How a nanobody meets a greasy, aromatic patch on a bacterial alpha/beta hydrolase

The surface that the binder covers is largely greasy. Loops and helices of the target bring together phenylalanine, tyrosine, proline and leucine side chains, with a few acidic and basic groups among them. The target is an alpha/beta fold hydrolase from Bacteria, and the binder is a nanobody, a single antibody domain that reaches its target mainly through three loops, CDR1, CDR2 and CDR3. Both the complexes and the verdicts on binding here are computed, not measured, so whether any design really binds is unknown. Residues are numbered sequentially along each chain.

Target sequence: MSATPTYQTVSVPDSRTGSTIDVFYRDAGHKDAPVVLLLHGFPTSSHQYRGIISRLADKYRVVAPDLPGFGFSGAPEANTFAYTFDHLAEVVESFTDTIALNRYALYVFDYGAPVGFRLAASRPERVSALISQNGMHTRKVSVRAGIRFAPTGKRQRTRTATISARS
Starting binder sequence: QVQLQESGGGLVQAGGSLRLSCKASGITSSISSTTWYRQAPGKERELVALIDTEGLLATVDSVKGRFTISRDNVQNTVYLEMNNLKPEDTAVYYCNAISLARRAEYWGQGTQVTVSS

Here is the predicted structure of the unmutated complex.
Amino acid sequence: MSATPTYQTVSVPDSRTGSTIDVFYRDAGHKDAPVVLLLHGFPTSSHQYRGIISRLADKYRVVAPDLPGFGFSGAPEANTFAYTFDHLAEVVESFTDTIALNRYALYVFDYGAPVGFRLAASRPERVSALISQNGMHTRKVSVRAGIRFAPTGKRQRTRTATISARS
Amino acid sequence: QVQLQESGGGLVQAGGSLRLSCKASGITSSISSTTWYRQAPGKERELVALIDTEGLLATVDSVKGRFTISRDNVQNTVYLEMNNLKPEDTAVYYCNAISLARRAEYWGQGTQVTVSS
């Protein structure tokens, strides 16, 4: 059975602003299949990865949101919405709560990686693997997230993420 | 607008060290993250290391323990310290910066790193 992507938008609570933000996402594959959460890179949206989504959907449920500010997701003005990776990761985590994604592999591209690493650190019980994009010849990798903040934070946590690039 | 200028590349023998610099100018306060990529001849460009303004550091496994990324906020410069260099590290190294708020991406011109055996 060919799995055709669906295109959906969901209103996602954003605790920082006390409002919601619309998150557009592609959803492909059987609803009961193991989930791959695909986080896009710049300058595009989940559309850039439609070929990989189609290929993976035979075995996985692929969920690919557009990050706030990109694609068809909400793009609030910068004076009302902090465009930071911390905030984007909070919105994506809220998105996964909203659509009841409790366990998934992360597939990350470019600046989707800082979002994915934050999710793996905050909810390691939900993240079965983290896979970085290194072209079509790159192997799946397991990630053990260590996180290192800059020394100016009130509470220091080391955030160091390892991205494997094996063929 | 943001402009990026890489420097510090060159020819070095295996086991040697180099430090790459990515100096940013223009509206640098808008930068959300800076990433070093590299591209060897005949290969796709690959991420090497990333630093963002909220303190996340990431490096790929192939350079773990050998490369270190850091930032000097006074100089608006991101560094890639490359130690114990190997011939497979030979590539053009590119600095990339993004601004999430401006939805903009900036690239430097690249700097050649050549590691001889």
């Amino acid at each position: 059975m060919s799995a055709t992507p669906t295109y959906q938008t969901v209103s996602v609570p954003d605790s920082r602003t006390g409002s919601t933000i619309d998150v557009f996402y592609r959803d492909a594959g059987h609803k009961d299949a193991p989930v791959v959460l695909l986080l896009h890179g710049f300058p595009t949206s989940s559309h850039q990865y439609r070929g990989i989504i189609s290929r993976l959907a035979d075995k996985y449920r692929v969920v690919a949101p557009d990050l706030p500010g990109f694609g068809f997701s909400g793009a609030p003005e910068a004076n009302t919405f902090a465009y930071t990776f911390d905030h984007l990761a909070e919105v994506v985590e809220s998105f996964t709560d909203t659509i009841a994604l409790n366990r998934y592999a992360l597939y990350v591209f470019d600046y989707g990686a800082p979002v994915g690493f934050r999710l793996a650190a905050s909810r390691p019980e939900r993240v079965s693997a983290l896979i970085s994009q290194n072209g079509m010849h790159t192997r799946k990798v397991s990630v053990r997230a260590g996180i290192r903040f800059a020394p100016t934070g009130k509470r220091q946590r080391t955030r160091t993420a390892t991205i494997s690039a094996r063929s | 607008q943001v402009q990026l200028q890489e420097s510090g590349g060159g020819l070095v023998q295996a086991g040697g060290s180099l430090r790459l610099s990515c100096k940013a100018s223009g509206i640098t306060s808008s930068i959300s993250s800076t990433t070093w990529y590299r591209q060897a001849p005949g290969k796709e460009r690959e991420l090497v290391a990333l630093i963002d303004t909220e303190g996340l550091l990431a490096t790929v496994d192939s350079v773990k323990g050998r490369f270190t990324i850091s930032r000097d906020n006074v100089q608006n410069t991101v560094y890639l310290e490359m130690n114990n260099l190997k011939p497979e590290d030979t590539a053009v190294y590119y600095c990339n910066a993004i601004s999430l708020a401006r939805r903009a991406e900036y690239w430097g011109q690249g700097t050649q790193v050549t590691v001889s055996s």

What does the starting binder do on this surface? In CDR1, Ser33 rests against target Phe85. In CDR2, Asp52 touches Phe85 and forms a salt bridge with target Arg118, a bridge that Glu54 also makes while hydrogen-bonding around target Thr84, Phe85 and Asp86. Leu50, Leu56 and Ala58 cover target Pro114 and Phe117. In CDR3, Ile98 meets target Tyr111, Leu100 fills a pocket lined by Phe70, Tyr83, Phe85 and Leu88, and Arg103 holds the backbone of target Gly69. This is the first baseline. Each candidate changes the current baseline, and replaces it only if predicted binding improves.

What happens if the small Ser33, which touches target Phe85, becomes a large aromatic residue, p.Ser33Tyr?
Result: computed binding goes down by a large margin, and the baseline stays. The model gives no reliable placement for Tyr33, so no new contacts can be read. Tyrosine's bulk is the likely problem at a position that starts out small.

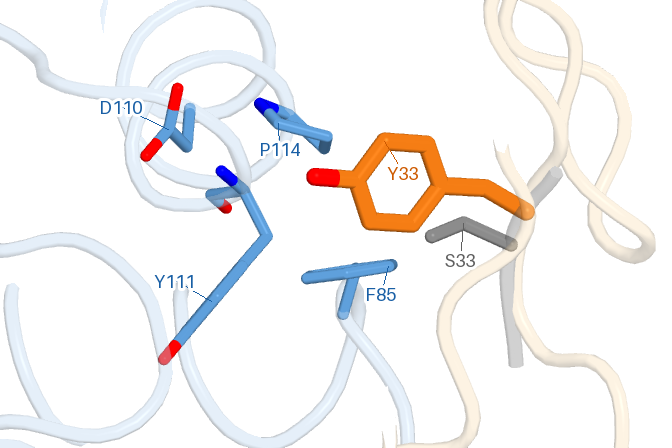
Close-up of p.Ser33Tyr, with the old side chain gray, the new one orange and target Phe85, Asp110, Tyr111 and Pro114 blue. The close-ups each come from a single predicted structure, whose polar contacts are dashed; the text follows the consensus of the predictions, so the two can differ.

Now take three replacements together: p.Ala58Tyr + p.Thr59Ile + p.Leu100Gln. Ala58 touches target Phe117, Thr59 has no steady contact, and Leu100 sits among Phe70, Tyr83, Thr84, Phe85, Leu88 and Tyr111. Can a polar residue serve in that pocket?
Result: predicted binding is strongly reduced, and the baseline stays. Gln100 hydrogen-bonds to the backbone of Tyr83 and to Tyr111, but keeps only Tyr111 of its former packing partners. Tyr58 adds target Leu130, and the binder shifts. Lost greasy contact at position 100 may contribute, though the three changes cannot be separated.

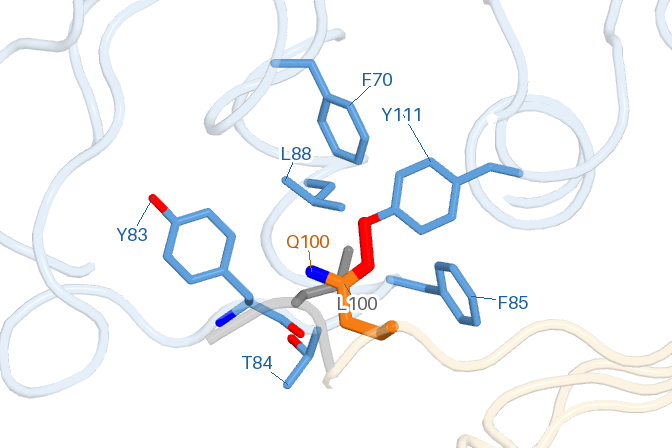
Close-up of p.Leu100Gln, with target Phe70, Tyr83, Thr84, Phe85, Leu88 and Tyr111.

Does an acid one carbon longer do the same job? The candidate is p.Ser32Phe + p.Asp52Glu. Ser32 only grazes target Tyr83 and Phe85; Asp52 touches Phe85 and pairs with Arg118.
Result: the predicted effect is strongly negative, and the baseline stays. Neither new residue is placed reliably. Glutamate keeps the negative charge, so charge alone does not explain the loss; the added size of both side chains is a possible cause.

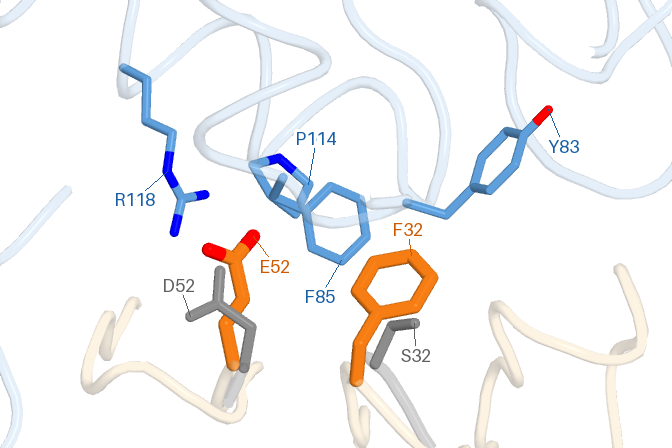
Close-up of p.Asp52Glu and p.Ser32Phe, laid onto the earlier design's pose, with target Tyr83, Phe85, Pro114 and Arg118.

What if Ser33 is made smaller and less polar, while Ile98 is exchanged for its isomer? That is p.Ser33Ala + p.Ile98Leu. Ser33 touches target Phe85, and Ile98 touches Tyr111.
Result: predicted binding is improved, and both replacements carry forward into the baseline. Ala33 now meets Phe85 and Tyr111, Leu98 reaches Phe42, Phe85 and Tyr111, and the unchanged Thr35 gains a hydrogen bond to Tyr111. More nonpolar contact with aromatic rings is a reasonable explanation, but the pair shares the credit.

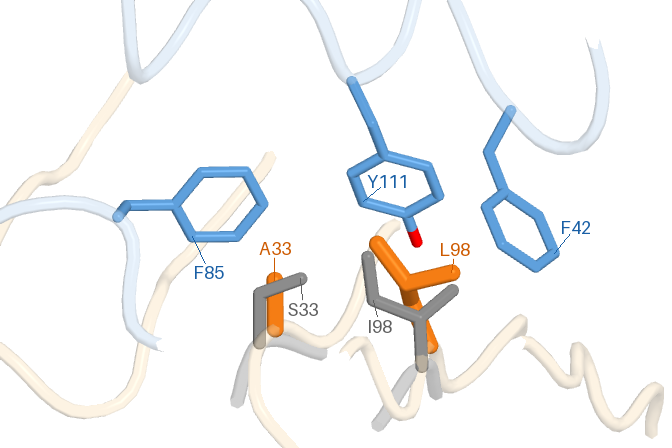
Close-up of p.Ile98Leu and p.Ser33Ala, with target Phe42, Phe85 and Tyr111.

How much does the charge at position 52 matter? Consider p.Thr35Asn + p.Asp52Lys. Thr35 hydrogen-bonds to target Tyr111, and Asp52 touches Phe85 and pairs with Arg118.
Result: the candidate is predicted to diminish binding greatly, and the baseline stays. Neither new side chain has a dependable position in the model. Lysine would bring positive charge towards the positive Arg118, a plausible part of the loss, but Asn35 changes too.

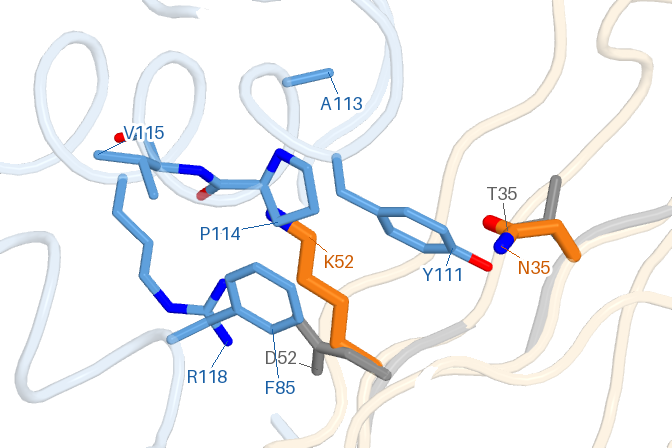
Close-up of p.Asp52Lys and p.Thr35Asn, laid onto the earlier design's pose, with target Phe85, Tyr111, Ala113, Pro114, Val115 and Arg118.

Ala58 touches target Phe117, an aromatic ring. Would another ring suit it, as in p.Ala58Phe?
Result: a predicted loss, and the baseline stays. Phe58 keeps Phe117 and adds Ile163, Ser164 and Ala165, yet the binder shifts and Leu56 gives up Pro114. The ring is probably too large to fit without disturbing its neighbours.

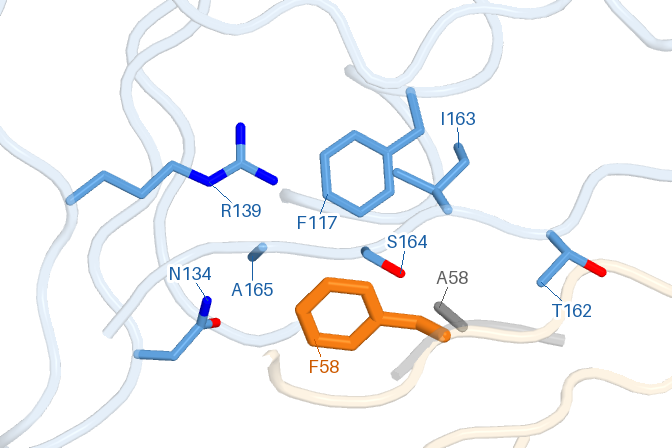
Close-up of p.Ala58Phe, with target Phe117, Asn134, Arg139, Thr162, Ile163, Ser164 and Ala165.

And a modest increase at the same place, p.Ala58Val, again starting from an alanine against Phe117?
Result: computed binding goes up, and Val58 joins the baseline. Its listed contact is still Phe117 alone. Valine offers a little more nonpolar surface than alanine without the bulk of a ring, which may be why it is favored.

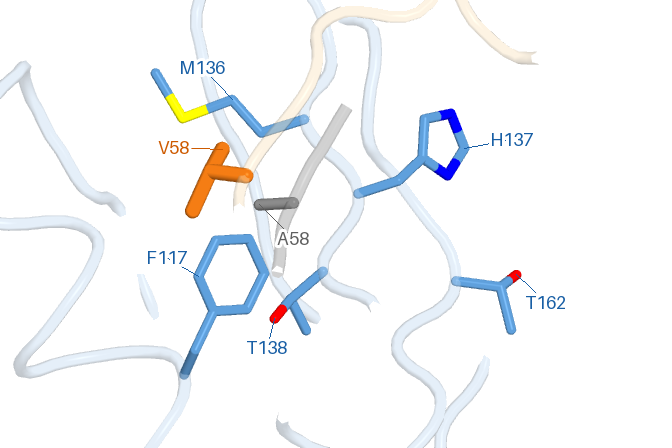
Close-up of p.Ala58Val, with target Phe117, Met136, His137, Thr138 and Thr162.

Ala104, in CDR3, only brushes target Phe42. Does a larger greasy side chain, p.Ala104Leu, make more of that neighbour?
Result: predicted binding is essentially unchanged, and the baseline stays. Leu104 also does no more than brush Phe42. The extra size seems to find no new partner.

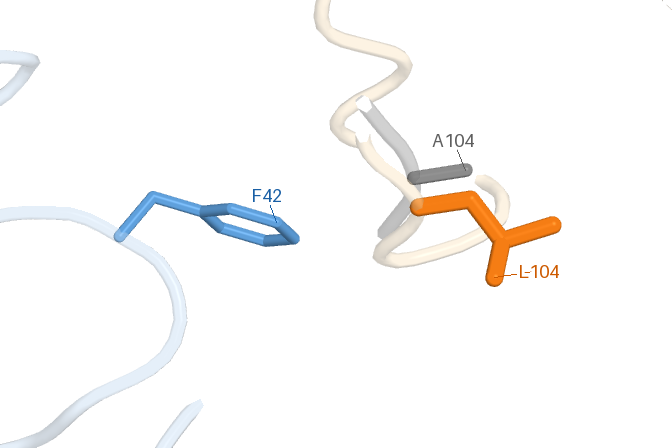
Close-up of p.Ala104Leu, with target Phe42.

What does Arg103 contribute? The candidate is p.Val58Asn + p.Arg103Val. Val58 touches target Phe117. Arg103 touches Phe42, Gly69 and Phe70, and hydrogen-bonds to Tyr83 and to the backbone of Gly69.
Result: computed binding goes down sharply, and the baseline stays. Asn58 still touches Phe117, but Val103 retains only Phe42, and the binder shifts. Valine cannot replace arginine's side-chain hydrogen bonds, a likely contributor, although Asn58 may share the blame.

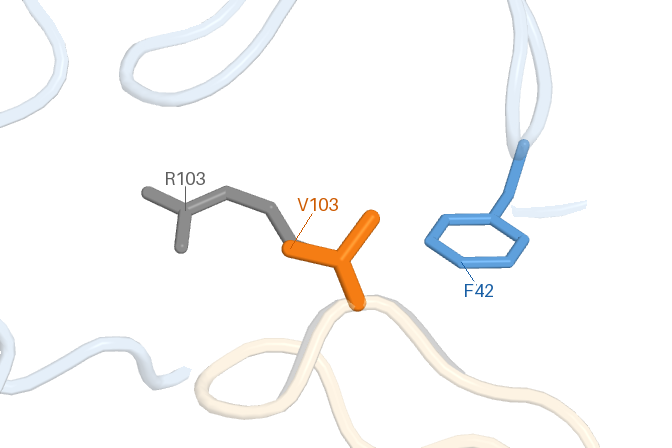
Close-up of p.Arg103Val, with the old binder laid onto the new pose and target Phe42 drawn.

Next come p.Ser32Asn + p.Val58Ala + p.Leu98Ile, two of which restore starting residues. Ser32 grazes target Tyr83 and Phe85, Val58 touches Phe117, and Leu98 touches Phe42, Phe85 and Tyr111. What does the trio do?
Result: the predicted effect is positive, and all three replacements enter the baseline. Asn32 hydrogen-bonds to the backbone of Tyr83 and touches Phe85. Ala58 meets Phe117 and Met136, while Ile98 keeps all three of its partners. Leu100 gains Phe42 as Arg103 loses it. The new polar contact of Asn32 is an attractive explanation, but nothing isolates it from the other two changes.

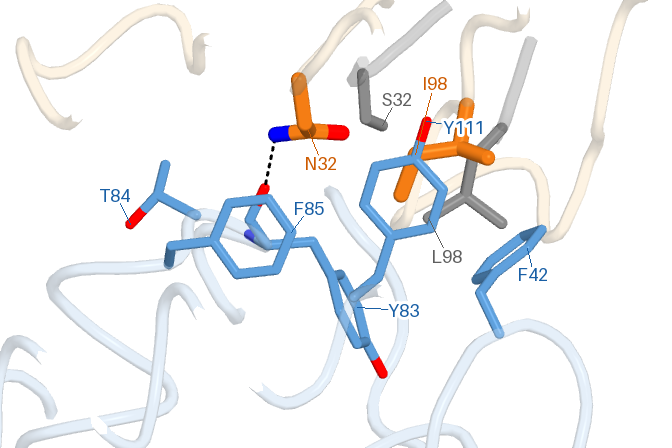
Close-up of p.Leu98Ile and p.Ser32Asn, with target Phe42, Tyr83, Thr84, Phe85 and Tyr111.

Can position 52 do without its charge? In p.Asp52Ser, the aspartate that touches target Phe85 and pairs with Arg118 becomes a small neutral residue, with nothing else altered.
Result: predicted binding is reduced, and the baseline stays. Ser52 still touches Phe85, but the salt bridge is gone. The binder shifts, Glu54 loses its hydrogen bond to Thr84, and Leu47 loses Met136. Losing the charge pair is the simplest explanation.

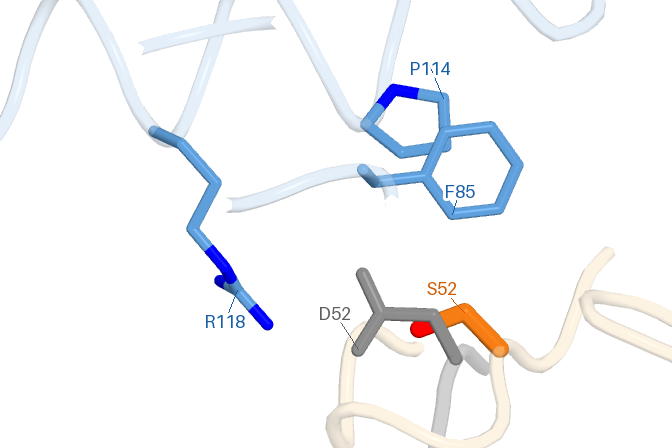
Close-up of p.Asp52Ser, with target Phe85, Pro114 and Arg118.

Consider p.Glu54Pro + p.Leu100Val. Glu54 bridges to target Arg118 and hydrogen-bonds to Thr84 and to the backbones of Phe85 and Asp86, despite lying near the like-charged Asp86. Leu100 touches Phe42, Phe70, Tyr83, Thr84, Phe85 and Leu88. How well do the substitutes cope?
Result: a large predicted loss, and the baseline stays. Pro54 hardly meets Asp86 and Arg118, and Val100 keeps only Phe42, Phe70 and Tyr83. The binder shifts, and Leu47 and Val60 lose Met136. Proline's side chain cannot supply glutamate's charge or hydrogen bonds, and valine is smaller than leucine; either could matter.

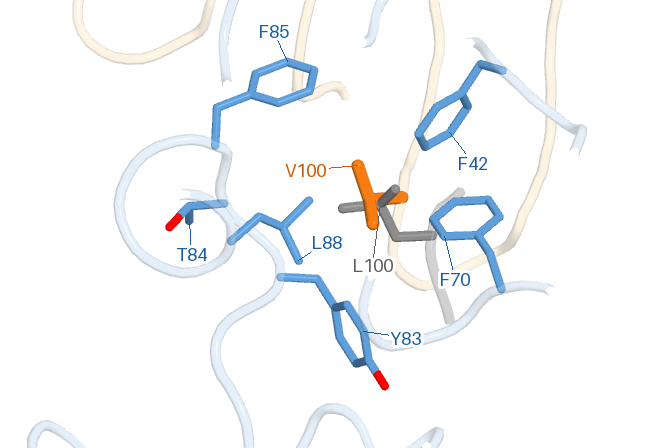
Close-up of p.Leu100Val, with target Phe42, Phe70, Tyr83, Thr84, Phe85 and Leu88.

Ile98 touches target Phe42, Phe85 and Tyr111. Threonine has a similar branched shape but carries a hydroxyl. Is p.Ile98Thr an even exchange?
Result: it is predicted to diminish binding by a wide margin, and the baseline stays. Thr98 keeps only Tyr111, and Glu105 loses Phe42. A more polar side chain is probably a poor match for these rings.

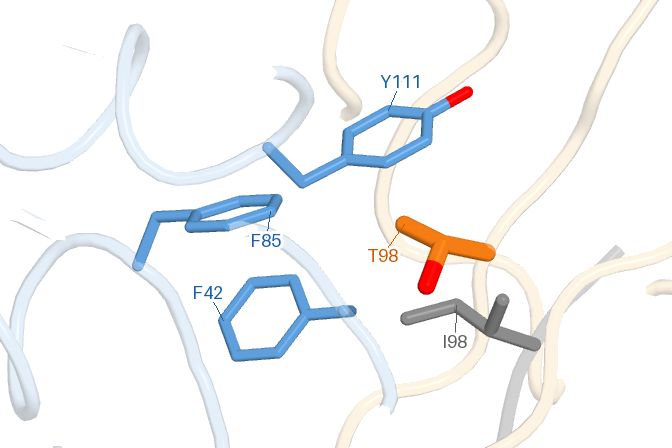
Close-up of p.Ile98Thr, with target Phe42, Phe85 and Tyr111.

What if CDR2 loses some of its greasy bulk? The candidate is p.Leu50Ala + p.Leu56Val + p.Ser99Arg. Leu50 touches target Tyr111 and Pro114; Leu56 touches Pro114, Phe117, Arg118 and Ile147; Ser99 just grazes Phe42.
Result: the predicted effect is negative and large, and the baseline stays. Ala50 has no steady contact, Val56 keeps Phe117 and Arg118, and Arg99 still only grazes Phe42. The binder shifts and Ala58 loses Phe117. Reduced nonpolar contact fits the loss, without showing which change weighs most.

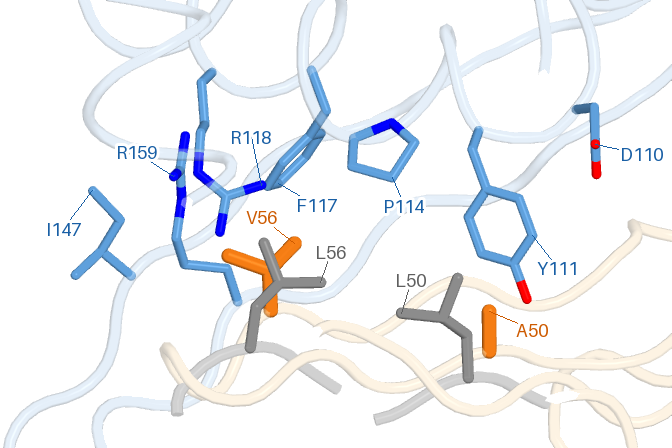
Close-up of p.Leu56Val and p.Leu50Ala, with target Asp110, Tyr111, Pro114, Phe117, Arg118, Ile147 and Arg159.

Both CDR2 acids go at once in p.Asp52Gly + p.Glu54Phe. Asp52 touches target Phe85 and pairs with Arg118; Glu54 pairs with Arg118 too, and hydrogen-bonds around Thr84, Phe85 and Asp86. Can an aromatic ring compensate?
Result: computed binding goes down heavily, and the baseline stays. The model places neither new residue reliably. Removing both negative partners of Arg118 is a likely cause.

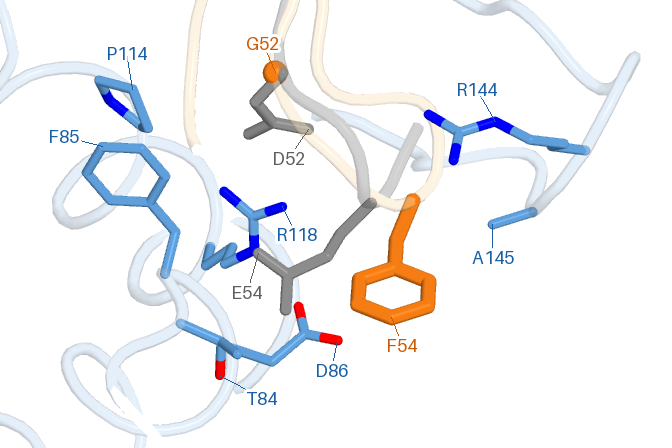
Close-up of p.Glu54Phe and p.Asp52Gly, laid onto the earlier design's pose, with target Thr84, Phe85, Asp86, Pro114, Arg118, Arg144 and Ala145.

Thr53 lies between those two acids but has no steady contact with the target. Does p.Thr53Leu give it a role?
Result: predicted binding is about the same, and the baseline stays. Leu53 finds no steady contact either. Ala33 and Ile98 no longer register against Phe85, and the contacts do not explain why that costs so little.

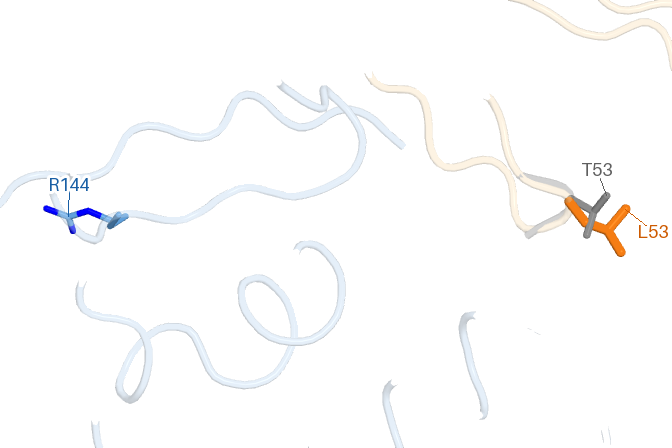
Close-up of p.Thr53Leu, with target Arg144.

Now p.Glu54Ser + p.Gly55Ser + p.Leu56Arg. Glu54 holds Arg118, Thr84 and the backbones of Phe85 and Asp86; Gly55 slightly touches Ile147; Leu56 covers Pro114, Phe117, Arg118 and Ile147. What does this more polar stretch achieve?
Result: a severe predicted loss, and the baseline stays. Ser54 makes only slight contact with Asp86 and Arg118, and Ser55 with Arg166. Arg56 keeps Arg118 alone, where like charges meet. That repulsion, together with the lost salt bridge, offers a plausible reason.

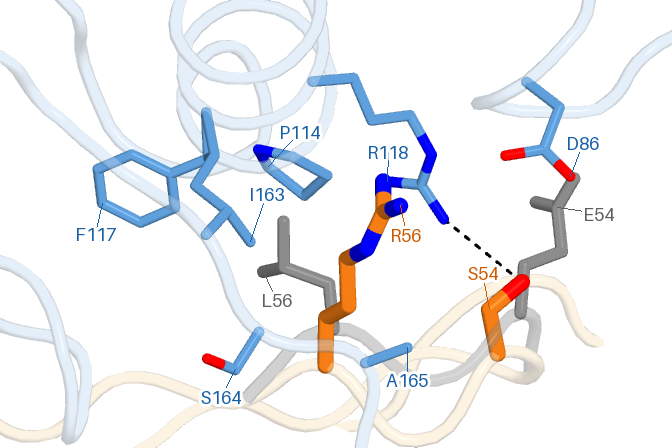
Close-up of p.Leu56Arg and p.Glu54Ser, with target Asp86, Pro114, Phe117, Arg118, Ile163, Ser164 and Ala165.

Finally, p.Thr28Val + p.Ala33Ser + p.Arg103Ile. Thr28 has no steady contact, Ala33 touches target Phe85 and Tyr111, and Arg103 touches Gly69 and Phe70 while hydrogen-bonding to the backbone of Gly69. Is a greasy residue enough at 103?
Result: predicted binding is greatly reduced, and the baseline stays. Val28 stays without contact, Ser33 keeps only Phe85, and Ile103 keeps only Phe70. The binder shifts, and the hydrogen bonds of Asn32 to Tyr83 and Thr35 to Tyr111 disappear. Isoleucine cannot make arginine's side-chain hydrogen bond, which may matter here, but the trio is not separated.

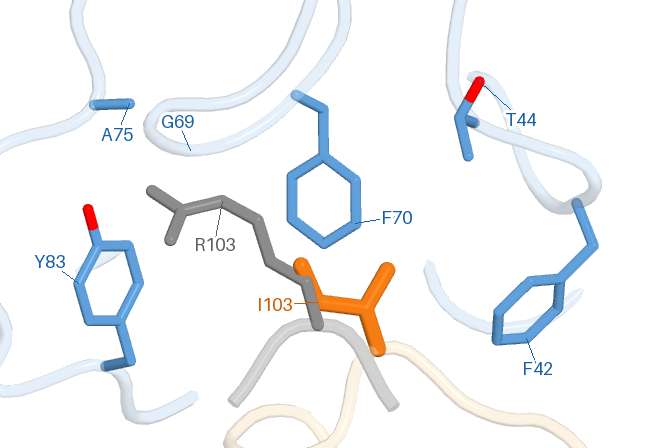
Close-up of p.Arg103Ile, with target Phe42, Thr44, Gly69, Phe70, Ala75 and Tyr83.

The overall best is therefore the baseline set by p.Ser32Asn + p.Val58Ala + p.Leu98Ile. Since positions 58 and 98 are back to their starting residues, it differs from the start only by p.Ser32Asn + p.Ser33Ala, and its predicted gain over the start is large.

Final binder sequence: QVQLQESGGGLVQAGGSLRLSCKASGITSSINATTWYRQAPGKERELVALIDTEGLLATVDSVKGRFTISRDNVQNTVYLEMNNLKPEDTAVYYCNAISLARRAEYWGQGTQVTVSS

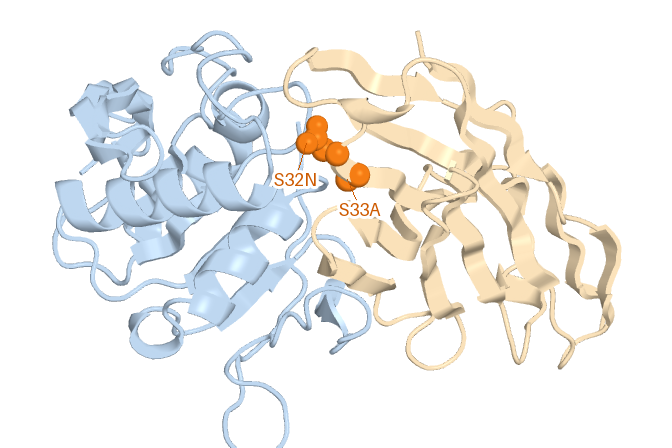
The whole final complex, with the target pale blue, the binder pale orange and the side chains that differ from the start shown as orange spheres.

What does this target want from a binder? The predictions favor greasy side chains facing its aromatic patch. Position 98 does well with isoleucine or leucine, while threonine alone brings a large predicted loss. Leucine is the favored choice at 50, 56 and 100; every substitute there fares badly, though always in company. Position 33 favors a small residue: tyrosine alone is strongly disfavored, and alanine arrives with a gain it shares. Position 58 also favors modest size, since phenylalanine alone lowers predicted binding; alanine and valine both appear in baselines, and the choice between them stays open.

The polar needs are specific. Aspartate at 52 is favored opposite Arg118, and even serine alone costs predicted binding. Glutamate at 54 and arginine at 103 appear valuable for their charge or hydrogen bonds, but they are only ever replaced alongside other residues. Asparagine at 32 is promising on the same terms. Positions 53 and 104 tolerate leucine without gaining from it. What the predictions advise against is bulk at 33 or 58, polar residues among the rings around 98, and the loss of negative charge facing Arg118.